Side-chain replacements in a minibinder for YwqD

The target was the tyrosine-protein kinase YwqD from Chloroflexota.

Target sequence: MTLNLVTLNEPASPAAEAYRRLRVNLSAERELPLRTILVVAADSAADKDSVAANLAVTYARVGKQVILADCDLRRPRQHTLFGAANDAGVTTALADEAAPLPLQETPVAGLRLLTSGPGVEVPSDLLASPAMARLMDRLCEEADVVLLDAPPVALATDATELASQVDGVLLTVTAGQTKRDAAQRARQLLEQVGARIVGAVLVNVPQDAALRKYAAG

Starting minibinder sequence: SKKFKAFLIFYDAEEFTEEDLLKNRKMVKQFGKIINGLDDSDDGSEYVNVDPDADVDLNADDE

Backbone model:
């Protein structure tokens, strides 16, 4: 069971250090702590899943109780990333609020996973529902930090439905793959619903332009 | 209103040097401008990219 997460596999790397700096900045000097953080990509970049998971690892490594909730109900990947079951999760917790939360332990101490659960017909309606707000409250009772993953902003209303319910939104963009207009539009859509964007993350940044050209092909 | 912070996640880097820190500041500023819609994109690029060697005025707008 090998997790492909840079914060675990290469903890001394610049990439791992960048995630630790991200955590420090998200924790710094706020009137109210960020208990719930939504991590969303501007477009269909696969790296949003790794951003959410790596950030979660950094919180757990400093002794926080962390829940990573996979609210990308359309193309869920956190269960695959962690090698976890997905027969119960967000969707089943929303359908039966009396049941215990189907939180799964991970190999990372202090980090528990709430996977998406089985698919549903209209994910955005479910995420917009009062049941989702109650689930968020339950998650906050179980953790110091709740990190949520959602579909890209440009593809569906799921992310904007969740964005108004969380303490902060972290917008991710993939260098060389995300168009400028898409990144700017994602920011604008989040602002239109009153989301608190606490930061933006550009992933896959090379430190050398020559290396970037070589790596990109 | 308050500007949000920009962060970078690198790959293929072994360790940060002082030169890398200057490049990081230049790239963060470039990314911030793009996201806030302040970038004059006359370089023809459709994609979000940052150039660690670009001529960026680090003192111009945030200080």
């Amino acid at each position: 069971m090998t997790l492909n997460l840079v914060t675990l596999n290469e903890p001394a790397s610049p990439a791992a250090e960048a995630y630790r700096r991200l955590r420090v900045n998200l924790s710094a000097e706020r009137e109210l702590p960020l208990r719930t953080i939504l991590v969303v990509a501007a477009d269909s970049a696969a790296d949003k899943d790794s951003v959410a998971a790596n950030l979660a690892v950094t919180y757990a490594r400093v002794g926080k109780q962390v829940i990573l909730a996979d609210c990308d109900l359309r193309r869920p990947r956190q269960h695959t990333l962690f090698g976890a079951a997905n027969d119960a999760g967000v969707t089943t917790a929303l359908a039966d609020e009396a049941a215990p939360l189907p939180l799964q332990e991970t190999p990372v101490a202090g980090l528990r996973l709430l996977t998406s659960g089985p698919g549903v017909e209209v994910p955005s309606d479910l995420l917009a529902s009062p049941a989702m707000a109650r689930l968020m409250d339950r998650l906050c009772e179980e953790a110091d930090v709740v990190l949520l993953d959602a579909p890209p902003v440009a593809l569906a209303t799921d992310a904007t439905e969740l964005a108004s319910q969380v303490d902060g939104v972290l917008l991710t963009v993939t260098a060389g793959q995300t168009k400028r207009d898409a990144a700017q539009r994602a920011r604008q859509l989040l602002e239109q619903v009153g989301a608190r964007i606490v930061g933006a993350v550009l992933v896959n940044v090379p430190q050398d332009a020559a290396l970037r050209k070589y790596a990109a092909g | 209103s308050k500007k949000f912070k920009a962060f970078l996640i690198f790959y293929d880097a072994e360790e940060f040097t002082e030169e890398d820190l200057l490049k990081n500041r230049k790239m963060v500023k470039q990314f911030g401008k793009i996201i806030n819609g302040l970038d004059d994109s006359d370089d023809g690029s459709e994609y979000v990219n940052v150039d660690p060697d670009a001529d960026v005025d680090l003192n111009a707008d945030d200080e």

Every structure and effect described here came from computational prediction, and none was measured.

The first design replaced Y with N at binder position 47 and N with G at position 49, and it probably bound less strongly than the start. Binder Y47 had rested against target G176, Q177 and K179, while binder N49 hydrogen-bonded to the G176 backbone. The variant could not be placed reliably, so a loosened loop was only an inference. The start remained the parent sequence.

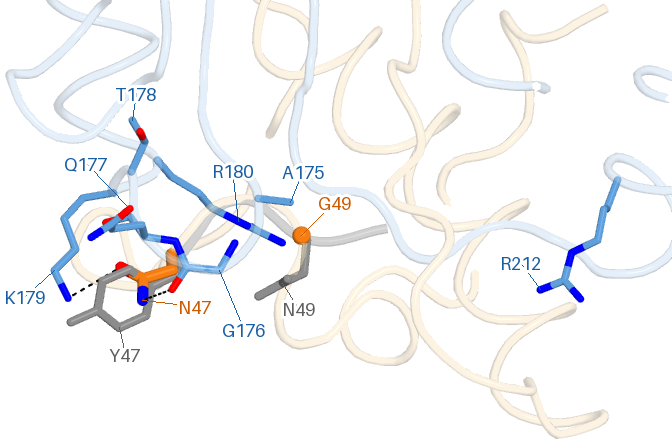
Y to N at position 47 and N to G at position 49 near target G176, Q177 and K179, with old side chains gray, new ones orange and target residues blue. Here and below, any dashes link polar atoms that lie close in one sampled model; only those that persist from model to model count as bonds in the text.

With M to W at position 27 and F to M at position 31, the predicted association was weaker than in the parent sequence. Binder F31 had sat against the hydrophobic target residues V173, A200, V201 and L202, whereas binder M27 only grazed target V205. Losing the ring may have mattered, but the new binding arrangement was uncertain.

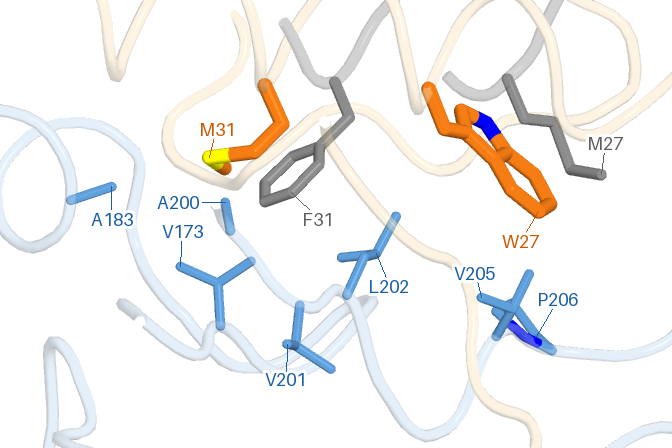
F to M at position 31 and M to W at position 27, with target V173, A200, L202 and V205.

With A to G at position 13 and S to W at position 41 in place, modelled binding stayed about level. Glycine kept only a faint version of alanine's contact with target P14, and tryptophan, like serine, merely brushed target R180. Neither loop position seemed to contribute much.

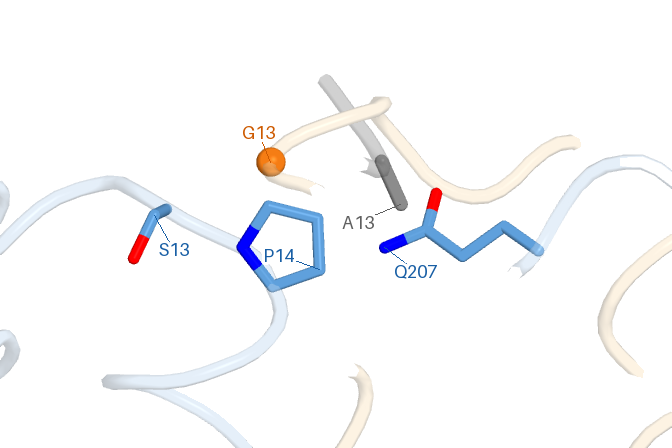
A to G at position 13, with target S13, P14 and Q207.

Pairing I to L at position 9 with F to W at position 16 brought essentially no predicted change from the parent sequence. Binder L9 still met target A18, Y19, V201 and V203, although its backbone bonded only to target L202, no longer to N204 and V205. Binder W16 stayed against target P14. Both replacements preserved the kind of side chain, which may explain the tolerance.

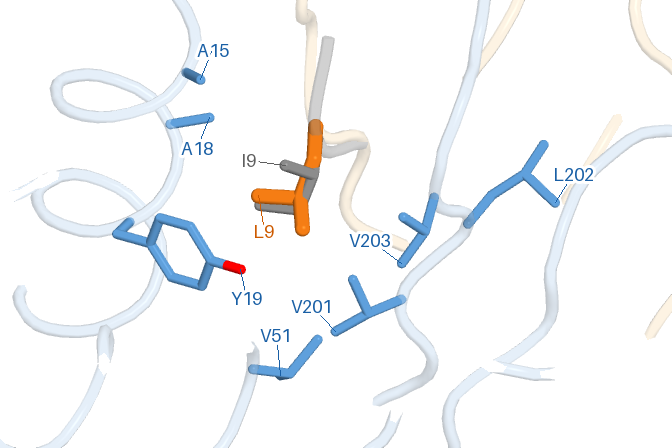
I to L at position 9, with target A18, Y19, V201 and V203.

The design with F to D at position 10 and D to Y at position 20 probably bound far more strongly, and it became the parent sequence. Binder D10 traded phenylalanine's contacts with target V205 and Q207 for a hydrogen bond to target N204, whose amide is a natural partner for a carboxylate. Binder Y20 reached target P14, where aspartate had made no lasting contact. Binder Y11 also gained contact with target V6 and a hydrogen bond to target Y19. Either replacement, or both, could have driven the gain.

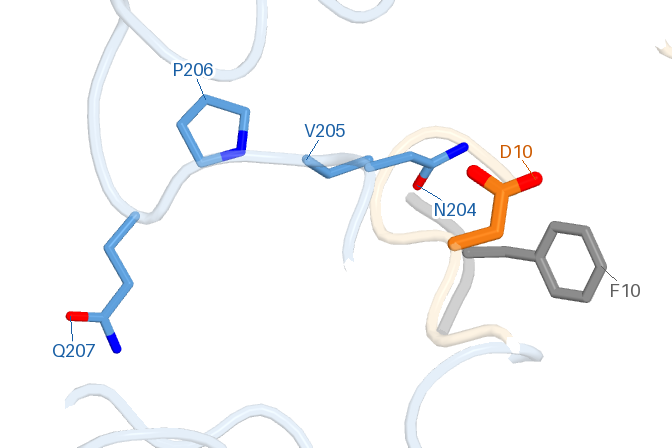
F to D at position 10, with target N204, V205 and Q207.

After E to V at position 15 and F to Y at position 16, the computed association was about as strong as in the parent sequence. Binder position 15 remained marginal. Binder Y16 hydrogen-bonded to the backbone of target P14 and reached target R21, but binder Y20 lost its hold on P14, perhaps cancelling any benefit.

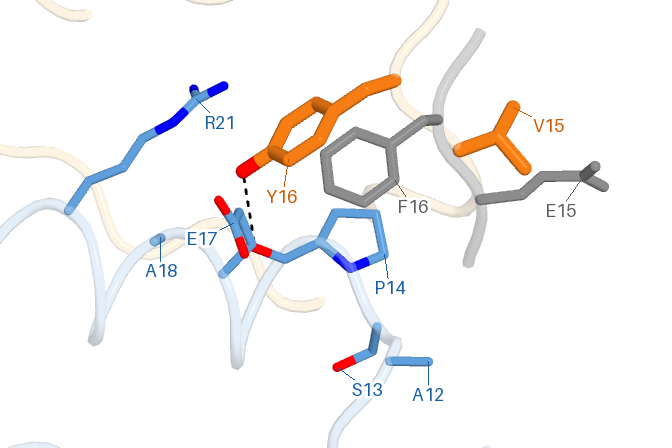
F to Y at position 16 and E to V at position 15, with target P14, E17 and R21.

With Y to I at position 11 and Y to D at position 47 in place, predicted binding fell. Binder I11 lay along target N204, V205 and P206, without tyrosine's contacts with target V6, A15 and V203 or its hydrogen bond to Y19. Binder D47 kept its neighbours and added a salt bridge to target K179, making position 11 the likelier source of the loss.

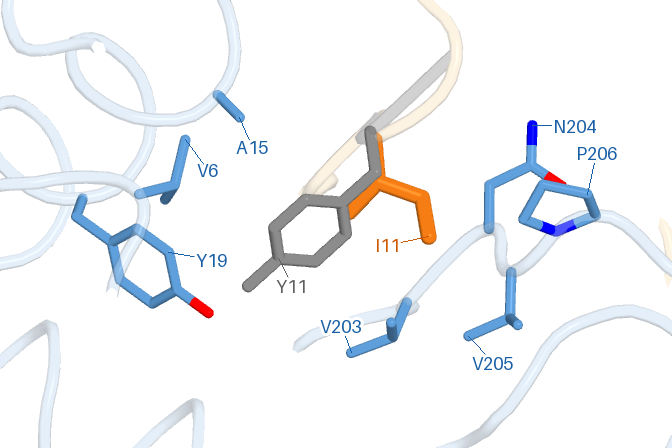
Y to I at position 11, with target V6, A15, Y19 and V203 through P206.

Combining K to R at position 2 with L to V at position 8 gave a predicted improvement, and this design became the parent sequence. Binder K2 had been near target R196, whereas R2 had no persistent partner, possibly easing repulsion between positive charges. Binder V8 retained contact with target L202, and its branched side chain generally suits a strand. Binder I9 also gained target A15, and the backbone of binder N36 bonded to target R187. The two replacements' effects could not be separated.

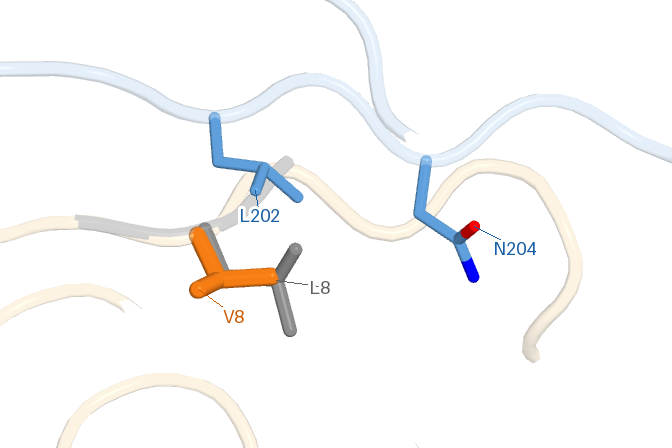
L to V at position 8, with target L202 and N204.

The design with I to V at position 9 and F to N at position 31 probably bound far less strongly. Valine shortened a side chain that had nestled among target A15, A18, Y19 and V201, while asparagine put a polar group where a ring had covered target V173 and A200 through L202. Both could have weakened hydrophobic packing, though no dependable structure emerged to show it.

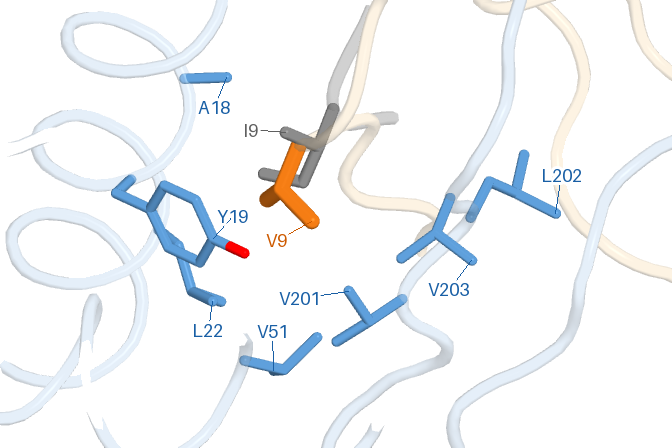
I to V at position 9, with target A18, Y19 and V201.

With Y to G at position 11 and S to D at position 45, the modelled association was weaker than in the parent sequence. Glycine gave up tyrosine's broad contacts and its bond to target Y19, and only skimmed target A15. Binder D45 stayed peripheral, although neighbouring E46 lost its salt bridge to target K179. The missing tyrosine seemed the larger disruption.

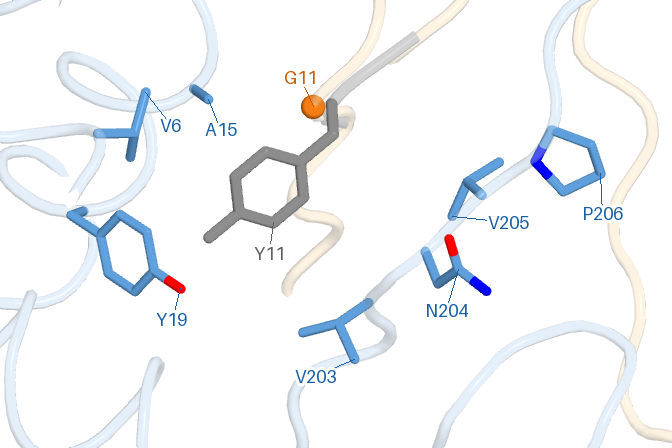
Y to G at position 11, with target V6, A15, Y19 and V203.

With I to A at position 9 and A to W at position 13 in place, predicted binding fell sharply. Of isoleucine's packing partners, alanine retained only target Y19, and the backbone bond to target N204 disappeared. Binder Y11 also lost its bond to target Y19. Binder W13 added contact with target Q207, apparently too little to offset an underfilled hydrophobic site.

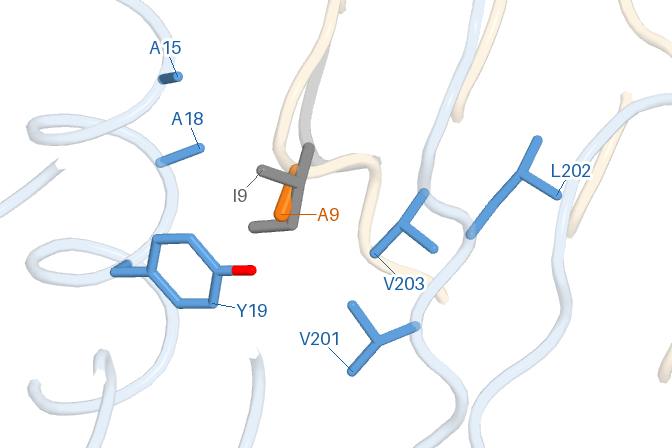
I to A at position 9, with target A15, A18, Y19 and V201.

Pairing K to R at position 5 with Y to I at position 11 was a predicted step back from the parent sequence. Binder R5 preserved lysine's hydrogen bonds to target N25 and A200. Binder I11 made only glancing contact with target A15, N204 and V205, again suggesting that tyrosine was the important loss.

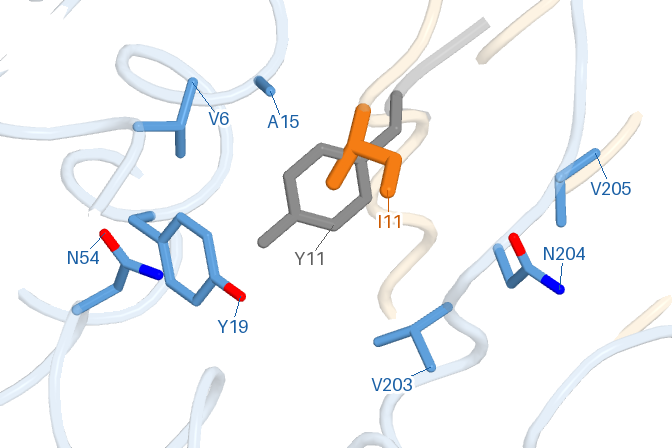
Y to I at position 11, with target A15, Y19, N204 and V205.

The design with D to Y at position 12 and E to Q at position 46 probably bound about as strongly as the parent sequence. Binder Y12 spread from target P206 onto N204 and V205, hydrogen-bonding to the V205 backbone. Neutral binder Q46 lost the salt bridge to target K179 but kept its backbone bond to target R180. Gain and loss may have balanced.

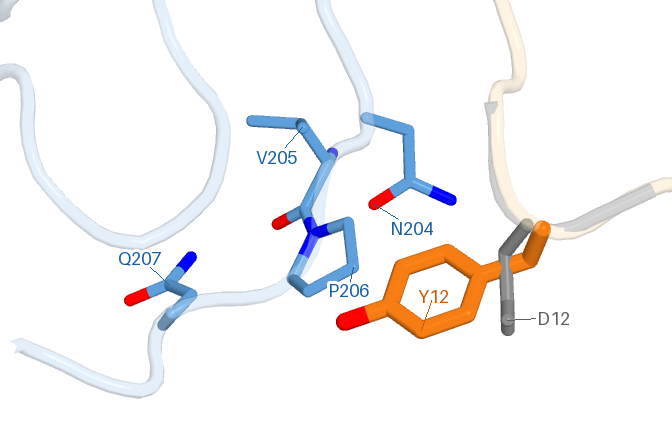
D to Y at position 12, with target N204, V205 and P206.

After K to Q at position 5 and I to S at position 9, the computed association was far weaker than in the parent sequence. Binder Q5 lost the hydrogen bond to target N25. Small, polar binder S9 lost target A15, A18 and V201, just as alanine had, which suggested that this site needed hydrophobic bulk.

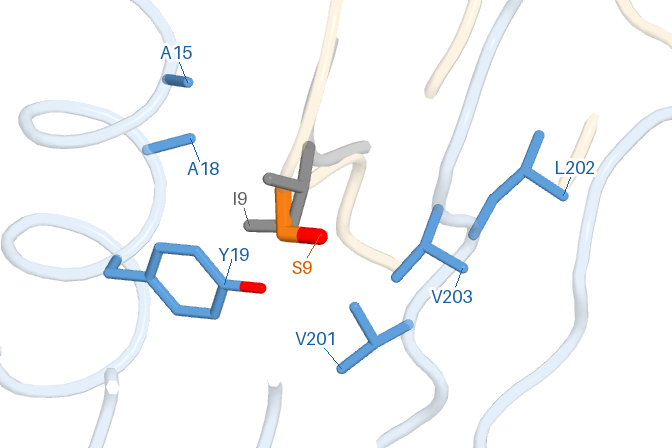
I to S at position 9, with target A15, A18, Y19 and V201.

With F to H at position 4 and A to I at position 6 in place, modelled binding stayed roughly level. Binder H4 remained against target R187 and I197, exchanging contacts with target G199 and A200 for a hydrogen bond to target E191. Binder I6, despite its extra bulk, still hardly met target A200.

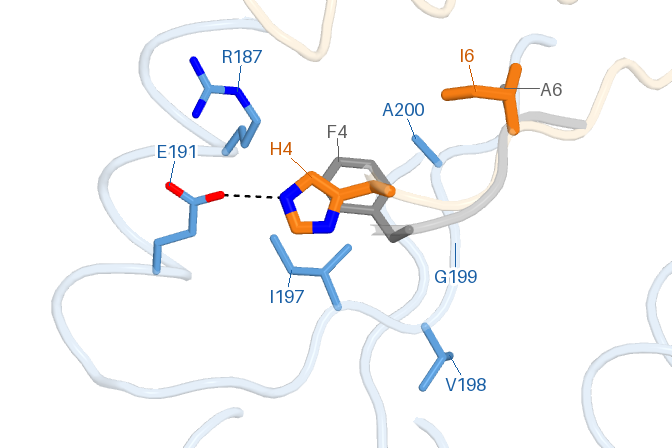
F to H at position 4 and A to I at position 6, with target R187, E191, I197 and A200.

Combining Y to F at position 11 with Y to G at position 47 gave a large predicted regression from the parent sequence. Binder F11 touched target A15 and N204 but had no hydroxyl to bond with target Y19. Binder G47 had no side chain to lay across the target loop from G176 to K179. Both losses plausibly contributed.

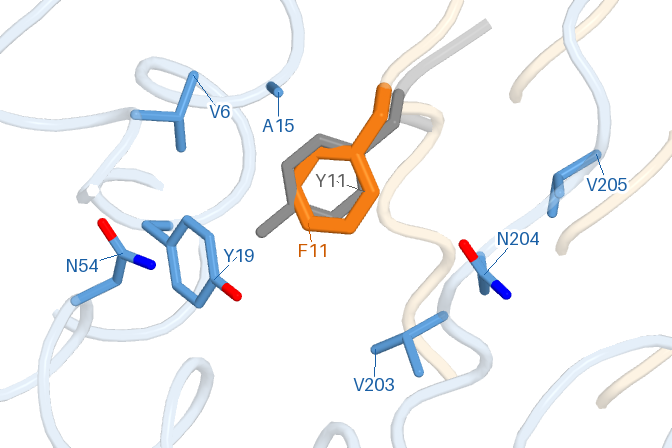
Y to F at position 11, with target V6, A15, Y19 and N204.

The best design overall carried K to R at position 2, L to V at position 8, F to D at position 10 and D to Y at position 20. Its interface was modelled with confidence, and its predicted binding was far better than that of the start.

Final sequence: SRKFKAFVIDYDAEEFTEEYLLKNRKMVKQFGKIINGLDDSDDGSEYVNVDPDADVDLNADDE

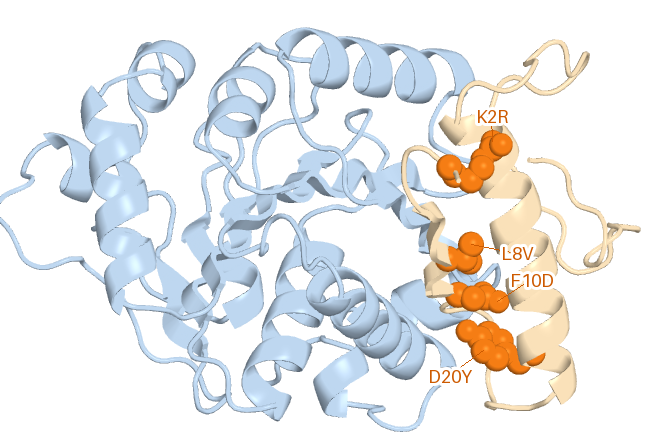
The final complex, with the target pale blue, the binder pale orange and side chains that differ from the start as orange spheres.

The predictions favored a binder strand paired with the target backbone at A200, L202 and N204. Because replacements came in pairs, the preferences of single positions remained inferences. Binder position 9 appeared to need a large aliphatic residue, isoleucine or leucine, against target A18, Y19 and V201. Position 11 did best with tyrosine, offering a ring for packing and a hydroxyl for target Y19. Beyond the strand, the favored designs kept binder F31 on the hydrophobic patch around target V173 and L202, and binder Y47 across the target loop at G176 to K179.

The largest predicted gain came with binder D10 beside target N204 together with binder Y20 against target P14, and a further gain came with binder R2 and V8. Binder positions 4, 6, 12, 15, 16, 41 and 46 tolerated the replacements tried, without clear benefit. The predictions argued against small or polar residues at position 9, and against giving up tyrosine at positions 11 and 47 or phenylalanine at position 31.